Engineer: Which surface does the binder cover on this bacterial cell wall-binding protein? Here is the target: MIKDLPPLRQAYVDEVKGLEEVVLSLRASGATPEQVARTVSQMRRDIGVKYKDLTPPEKLEEIYARNMRVYQDKLGPTIEYLRAQGKSWEQIAESAIRSGGKDLGL

And here is the starting minibinder, 82 residues long: SETAMERFMRRARRRIRRIIRNQRPLIRALARARLAAAGDADGDGDDEAVEEAMEEIVVESMLDMIDEGYGNLDDLDEEEAQ

This is the structural model for those sequences.
Amino acid sequence: MIKDLPPLRQAYVDEVKGLEEVVLSLRASGATPEQVARTVSQMRRDIGVKYKDLTPPEKLEEIYARNMRVYQDKLGPTIEYLRAQGKSWEQIAESAIRSGGKDLGL
Amino acid sequence: SETAMERFMRRARRRIRRIIRNQRPLIRALARARLAAAGDADGDGDDEAVEEAMEEIVVESMLDMIDEGYGNLDDLDEEEAQ
Repeated sequence: MIKDLPPLRQAYVDEVKGLEEVVLSLRASGATPEQVARTVSQMRRDIGVKYKDLTPPEKLEEIYARNMRVYQDKLGPTIEYLRAQGKSWEQIAESAIRSGGKDLGL
Repeated sequence: SETAMERFMRRARRRIRRIIRNQRPLIRALARARLAAAGDADGDGDDEAVEEAMEEIVVESMLDMIDEGYGNLDDLDEEEAQ
């Protein structure tokens, strides 16, 4: 059972969840695994930018501070980096529609 | 005076530069691979394009990292979390 979420958080979750239909549509249209992964990763990033712009600066700083503790000054999980680490295009697409790059071991 | 958003962006830009400085060979290799895959002029002959791609890669990485944090942060142990 999903807990009630603040409206902004719920909208973000709903948009990310919608990417699953995009993956299915792209595959049905004959897109390669690479095309699928690149497209949905970009769409996920666009969603993040939209909701970052809607997030109050105080909360954004809190998110950024926690991000700094986890990643420090290391490069995060770009598609190119994940491919160099041996992740499949399918793994990258799946990660983009659920939780970003966290599931890929970074 | 500087707004909260401007301060945030200034810190983010400083972090981008540190990430590039600390991992330049890796990031340059990724940038060259990106340009080669796009079918642009060879990456060997255009250092300006490589430097631009390096910054793009790092910015994309930071947006992805912030997005991951955003997706996890709003479930904090506040009074609702018990």

Analyst: It covers several helices and the loop running through target D73, L75 and G76, a surface mixing hydrophobic patches with charges. All structures and binding effects here are computed, and none is measured.

Engineer: Would D75->S, in the binder's third helix, hurt how it sticks to the target?

Analyst: No, it likely has no real predicted effect. Neither side chain keeps a steady contact with the target, which may be why the charge is dispensable. The starting design stays.

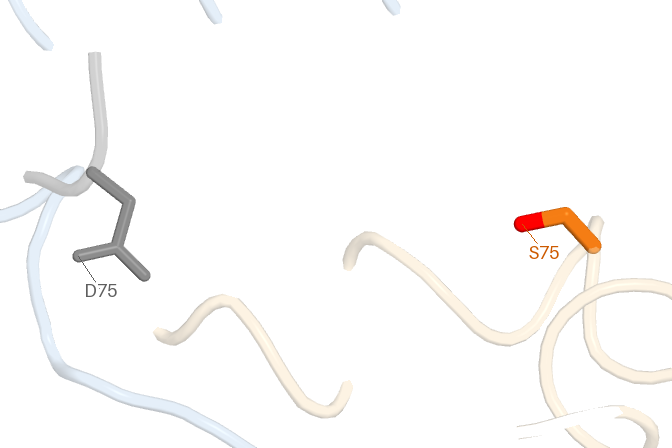
D75->S, with the old side chain gray and the new one orange; target residues, blue in other close-ups, are too distant to appear. Only one of the repeated predictions is pictured each time, with dashes for its possible hydrogen bonds; the text counts only contacts that most of the models share.

Engineer: Will R15->Y, in the first helix, let the binder engage more strongly?

Analyst: No, less strongly, by prediction, so arginine stays. It lies against target Y64 and M68 and hydrogen-bonds to target N67 and the Q72 backbone. A rigid ring probably cannot copy that reach, but the tyrosine design has no reliable pose to inspect.

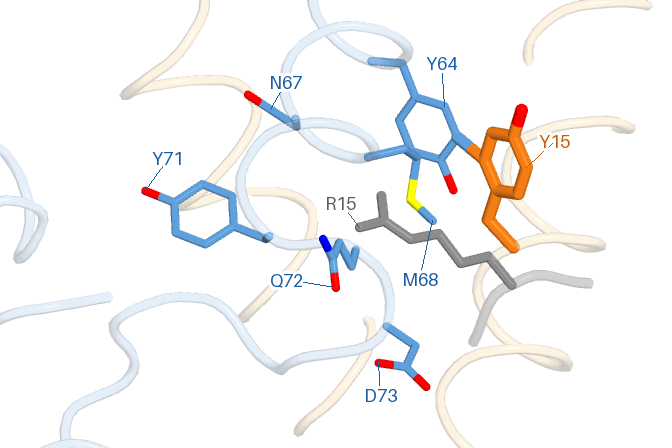
R15->Y with target Y64, N67, M68 and Q72.

Engineer: Does A81->N, in the binder's tail, improve recognition of the target?

Analyst: No, predicted recognition is essentially unaffected. Neither residue touches the target consistently, so the amide has no lasting partner. The substitution is not kept.

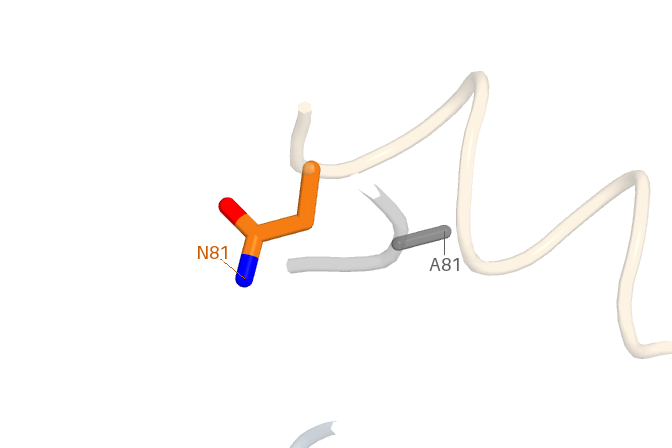
A81->N, with no target residue close enough to draw.

Engineer: Would E68->R, in the second helix, hurt binding?

Analyst: No, it should actually help a great deal, according to the prediction. Glutamate hydrogen-bonds to target Y71 and rests against K102. In a shifted pose, arginine lies along target R44 and P77 and hydrogen-bonds to S95, including its backbone. Its length and hydrogen-bond donors seem to outweigh the like charge of R44. This becomes the best design so far.

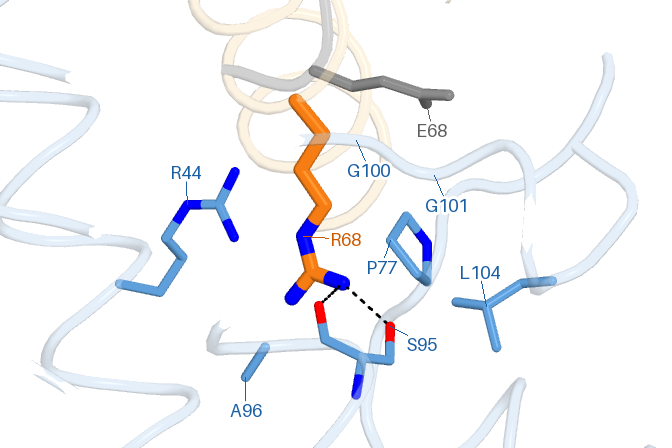
E68->R with target R44, P77 and S95.

Engineer: Will L26->Y, in the first helix, strengthen engagement?

Analyst: No, predicted engagement is weaker, so leucine stays. It contacts target L75; tyrosine keeps that and adds target Y81 and a hydrogen bond to Q85. However, binder R68 loses its bond to the target S95 backbone, which may cost more than the ring gains.

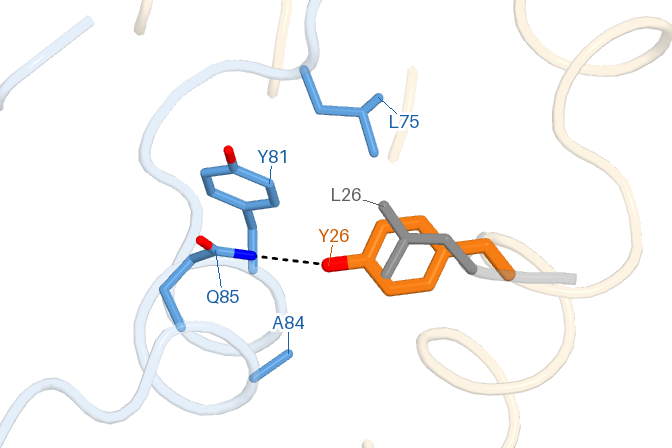
L26->Y with target L75, Y81 and Q85.

Engineer: Does L73->E, in the third helix, confer better recognition?

Analyst: No, predicted recognition worsens sharply, and the substitution is dropped. Leucine rests against target R9, and glutamate adds a salt bridge to it. But binder D67 loses its hydrogen bond to target Y12 and its salt bridge to R44, plausibly a poor trade.

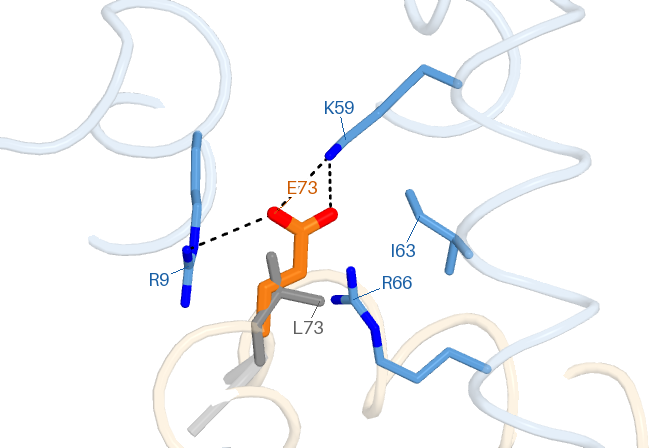
L73->E with target R9, K59, I63 and R66.

Engineer: Would F8->Y, early in the first helix, hurt the binder's hold?

Analyst: No, it is predicted to help. Phenylalanine sits against target Y64 and M68, and tyrosine against L60, E61 and Y64. Binder A4, R7 and R11 also gain contacts, so this end of the helix may seat better. The hydroxyl could suit a partly polar patch, though no hydrogen bond appears. With R68 and Y8, this is the best design so far.

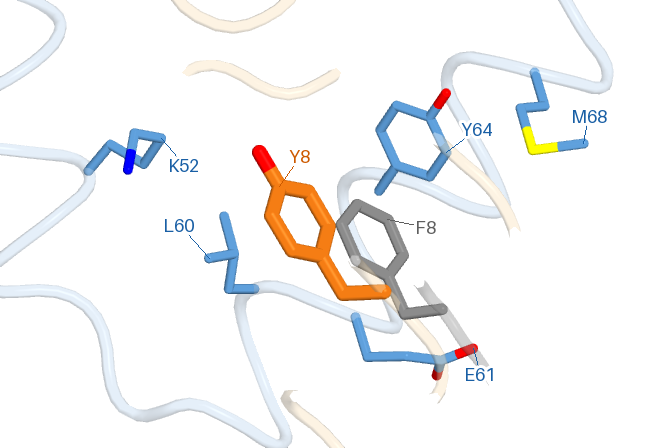
F8->Y with target L60, E61, Y64 and M68.

Engineer: Will Y70->W, in the loop after the second helix, make engagement stronger?

Analyst: No, it is predicted to be much weaker, so tyrosine stays. Its backbone hydrogen-bonds to target Y71, whereas tryptophan lies against target R9, Y12 and I63. The pose moves and binder A4, M5 and Y8 lose contacts, suggesting the larger ring fits at the first helix's expense.

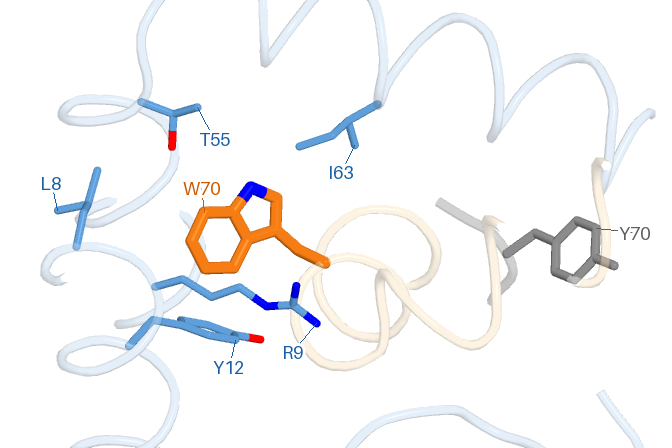
Y70->W with target R9, Y12 and I63.

Engineer: Does I57->V, in the second helix, improve recognition?

Analyst: No, computed recognition is far worse, and isoleucine stays. It only grazes target T78 and E80, and valine makes no lasting contact. The binder shifts, taking its A4 and M5 off target P57, but such slight local contacts don't explain so large a loss.

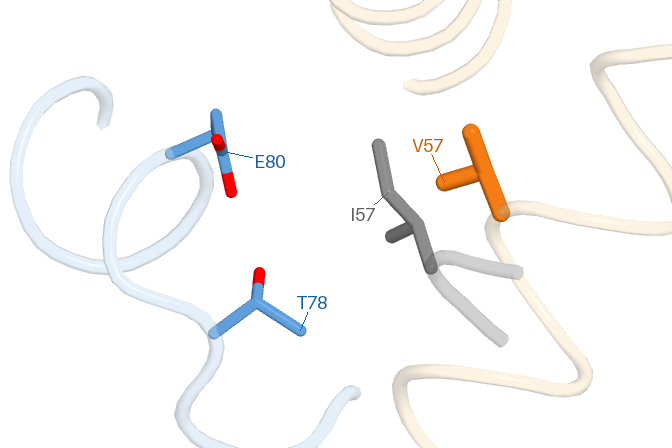
I57->V with target T78 and E80.

Engineer: Would E80->R, in the binder's third helix, hurt binding?

Analyst: No, the prediction shows little effect. Neither residue has a steady partner on the target, so the charge reversal probably goes unfelt. The best design so far is unchanged.

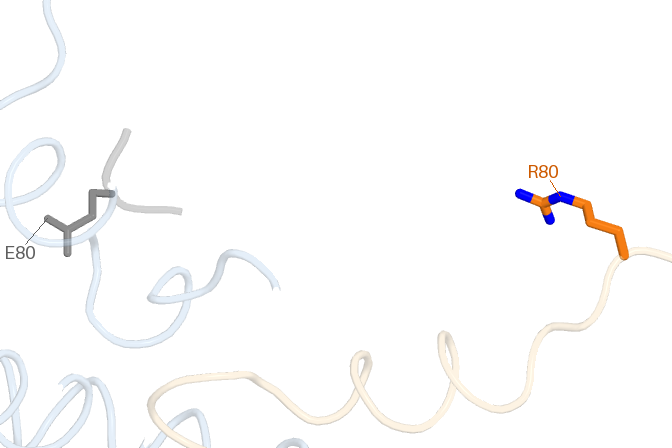
Binder E80->R, with no target residue close enough to draw.

Engineer: Will Q23->H, in the first helix, let it engage more strongly?

Analyst: No, far less strongly in the model, so glutamine stays. Both hydrogen-bond to the target D73 backbone, and histidine also touches target L75. As the pose shifts, binder L26 loses that same L75 and binder L30 loses target Y81. The ring may be displacing useful hydrophobic packing.

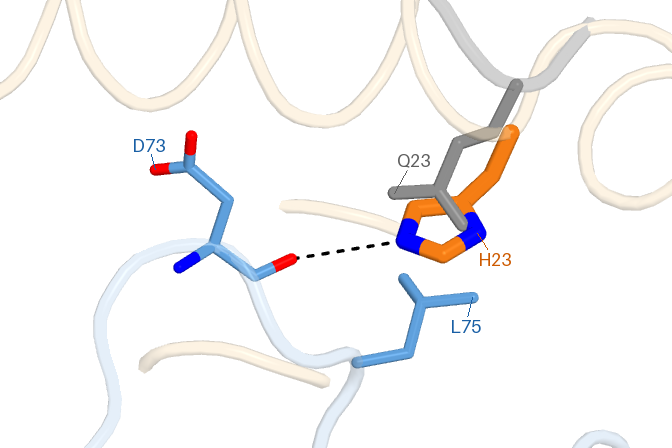
Q23->H with target D73 and L75.

Engineer: Does D64->S, in the second helix, confer improved recognition?

Analyst: No, predicted recognition falls steeply, and aspartate is retained. Both touch target P77, but only aspartate forms a salt bridge with target R45. The pose moves too, so that charge pair probably helps anchor the binder.

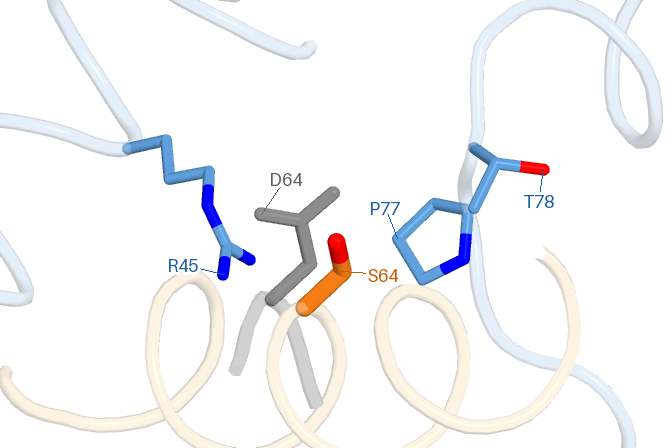
D64->S with target R45 and P77.

Engineer: Would G71->I, in the loop after the second helix, hurt its hold?

Analyst: Yes, it's predicted to hurt badly, so glycine stays. Glycine has no steady contact, while isoleucine meets target Y12 and S99 and hydrogen-bonds through its backbone to R9. Yet the binder shifts, and its A4 and M5 leave target P57. The loop may need glycine's flexibility or small size.

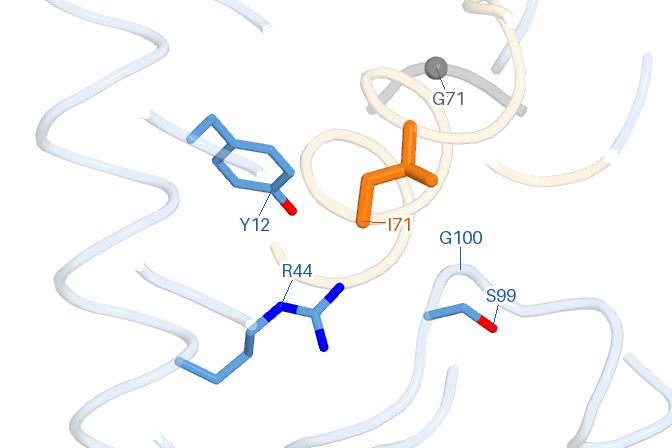
G71->I with target Y12, R44, S99 and G100.

Engineer: Will D74->P, in the third helix, strengthen engagement?

Analyst: No, modelled engagement is much weaker, and the substitution is discarded. Aspartate makes no lasting contact, and proline merely brushes target R66. The contacts explain little; proline's constrained backbone may distort the helix and cause the accompanying change of pose.

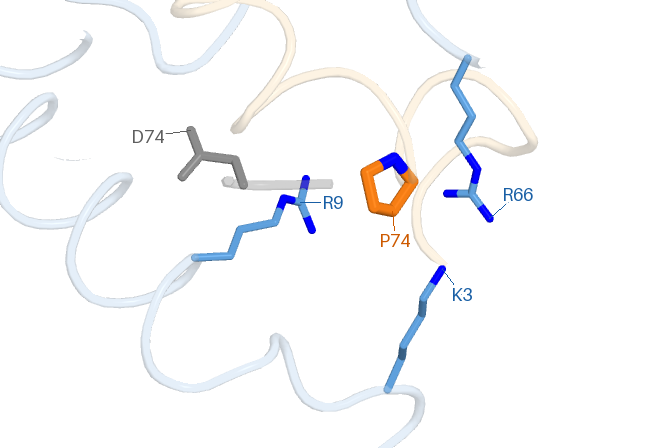
D74->P with target K3, R9 and R66.

Engineer: Does E60->Q, in the second helix, improve recognition?

Analyst: No, predicted recognition worsens, so glutamate stays. Glutamine still lies against target R45, but a hydrogen bond replaces the salt bridge. The pose shifts, and binder L63 loses target V49 and K52. Charge seems to matter here, since the shape hardly changes.

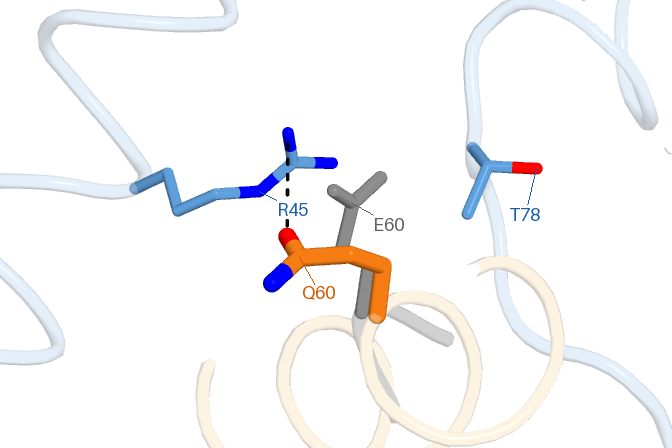
E60->Q with target R45 and T78.

Engineer: Would R68->E, restoring the second helix's original residue, hurt binding?

Analyst: Yes, the predicted harm is large, so arginine stays. The pose shifts as glutamate returns to target Y71 and K102, giving up R44, P77 and the hydrogen bond to S95. The preference for arginine therefore holds with binder Y8 present too.

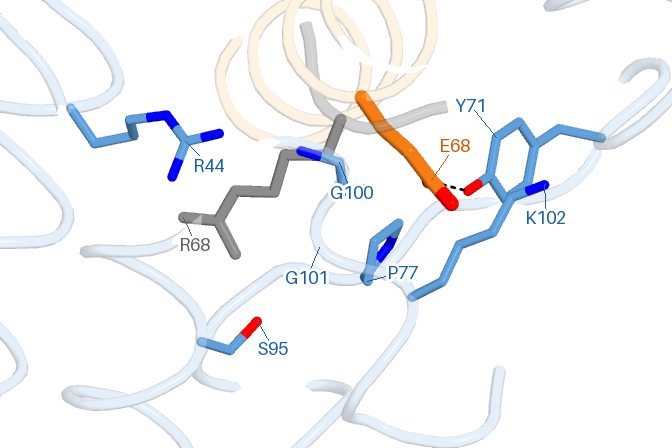
R68->E with target R44, Y71, P77, S95 and K102.

Engineer: Will I19->A, in the first helix, let the binder engage more strongly?

Analyst: No, the prediction is far weaker, and isoleucine stays. It rests against target D73, and alanine may be too small to support that loop. That is uncertain, because the alanine design yields no dependable pose.

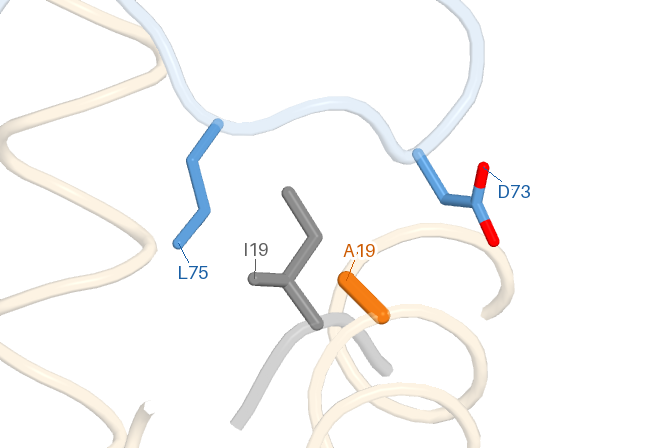
I19->A with target D73 and L75.

Engineer: Which design is best overall?

Analyst: The one carrying E68->R and F8->Y, predicted to bind far better than the start, with a confidently modelled interface: SETAMERYMRRARRRIRRIIRNQRPLIRALARARLAAAGDADGDGDDEAVEEAMEEIVVESMLDMIDRGYGNLDDLDEEEAQ

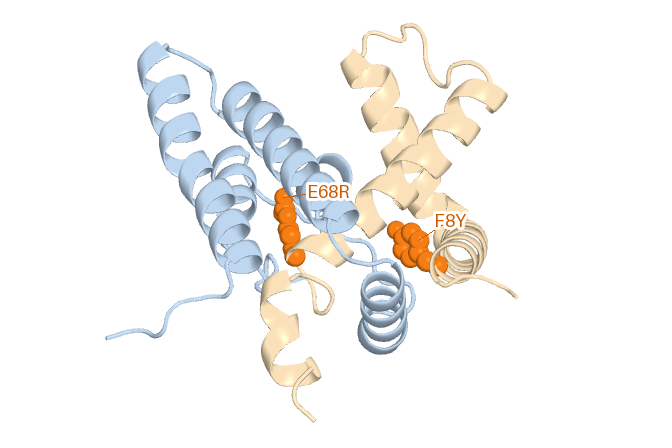
The final complex, with the target pale blue, the binder pale orange and the substituted side chains as orange spheres.

Engineer: What does this target want from a binder?

Analyst: The predictions favor two well-seated helices. On the binder's first, they favor Y8 against target L60, E61 and Y64, a long, hydrogen-bonding R15, and I19, Q23 and L26 along the target loop at D73 and L75. On the second, they favor acidic E60 and D64 facing target R45, and R68 reaching target S95. Binder D67, bonded to target Y12 and R44, also looks worth preserving, though it is never substituted.

They disfavor rings at binder positions 15, 23 and 26, more bulk at 70 and 71, trimming I19 or I57, glutamate at 68 or 73, and proline at 74. Binder positions 75, 80 and 81 tolerate the substitutions tried. Above all, the predictions argue against adding a local contact that unseats the rest of the interface.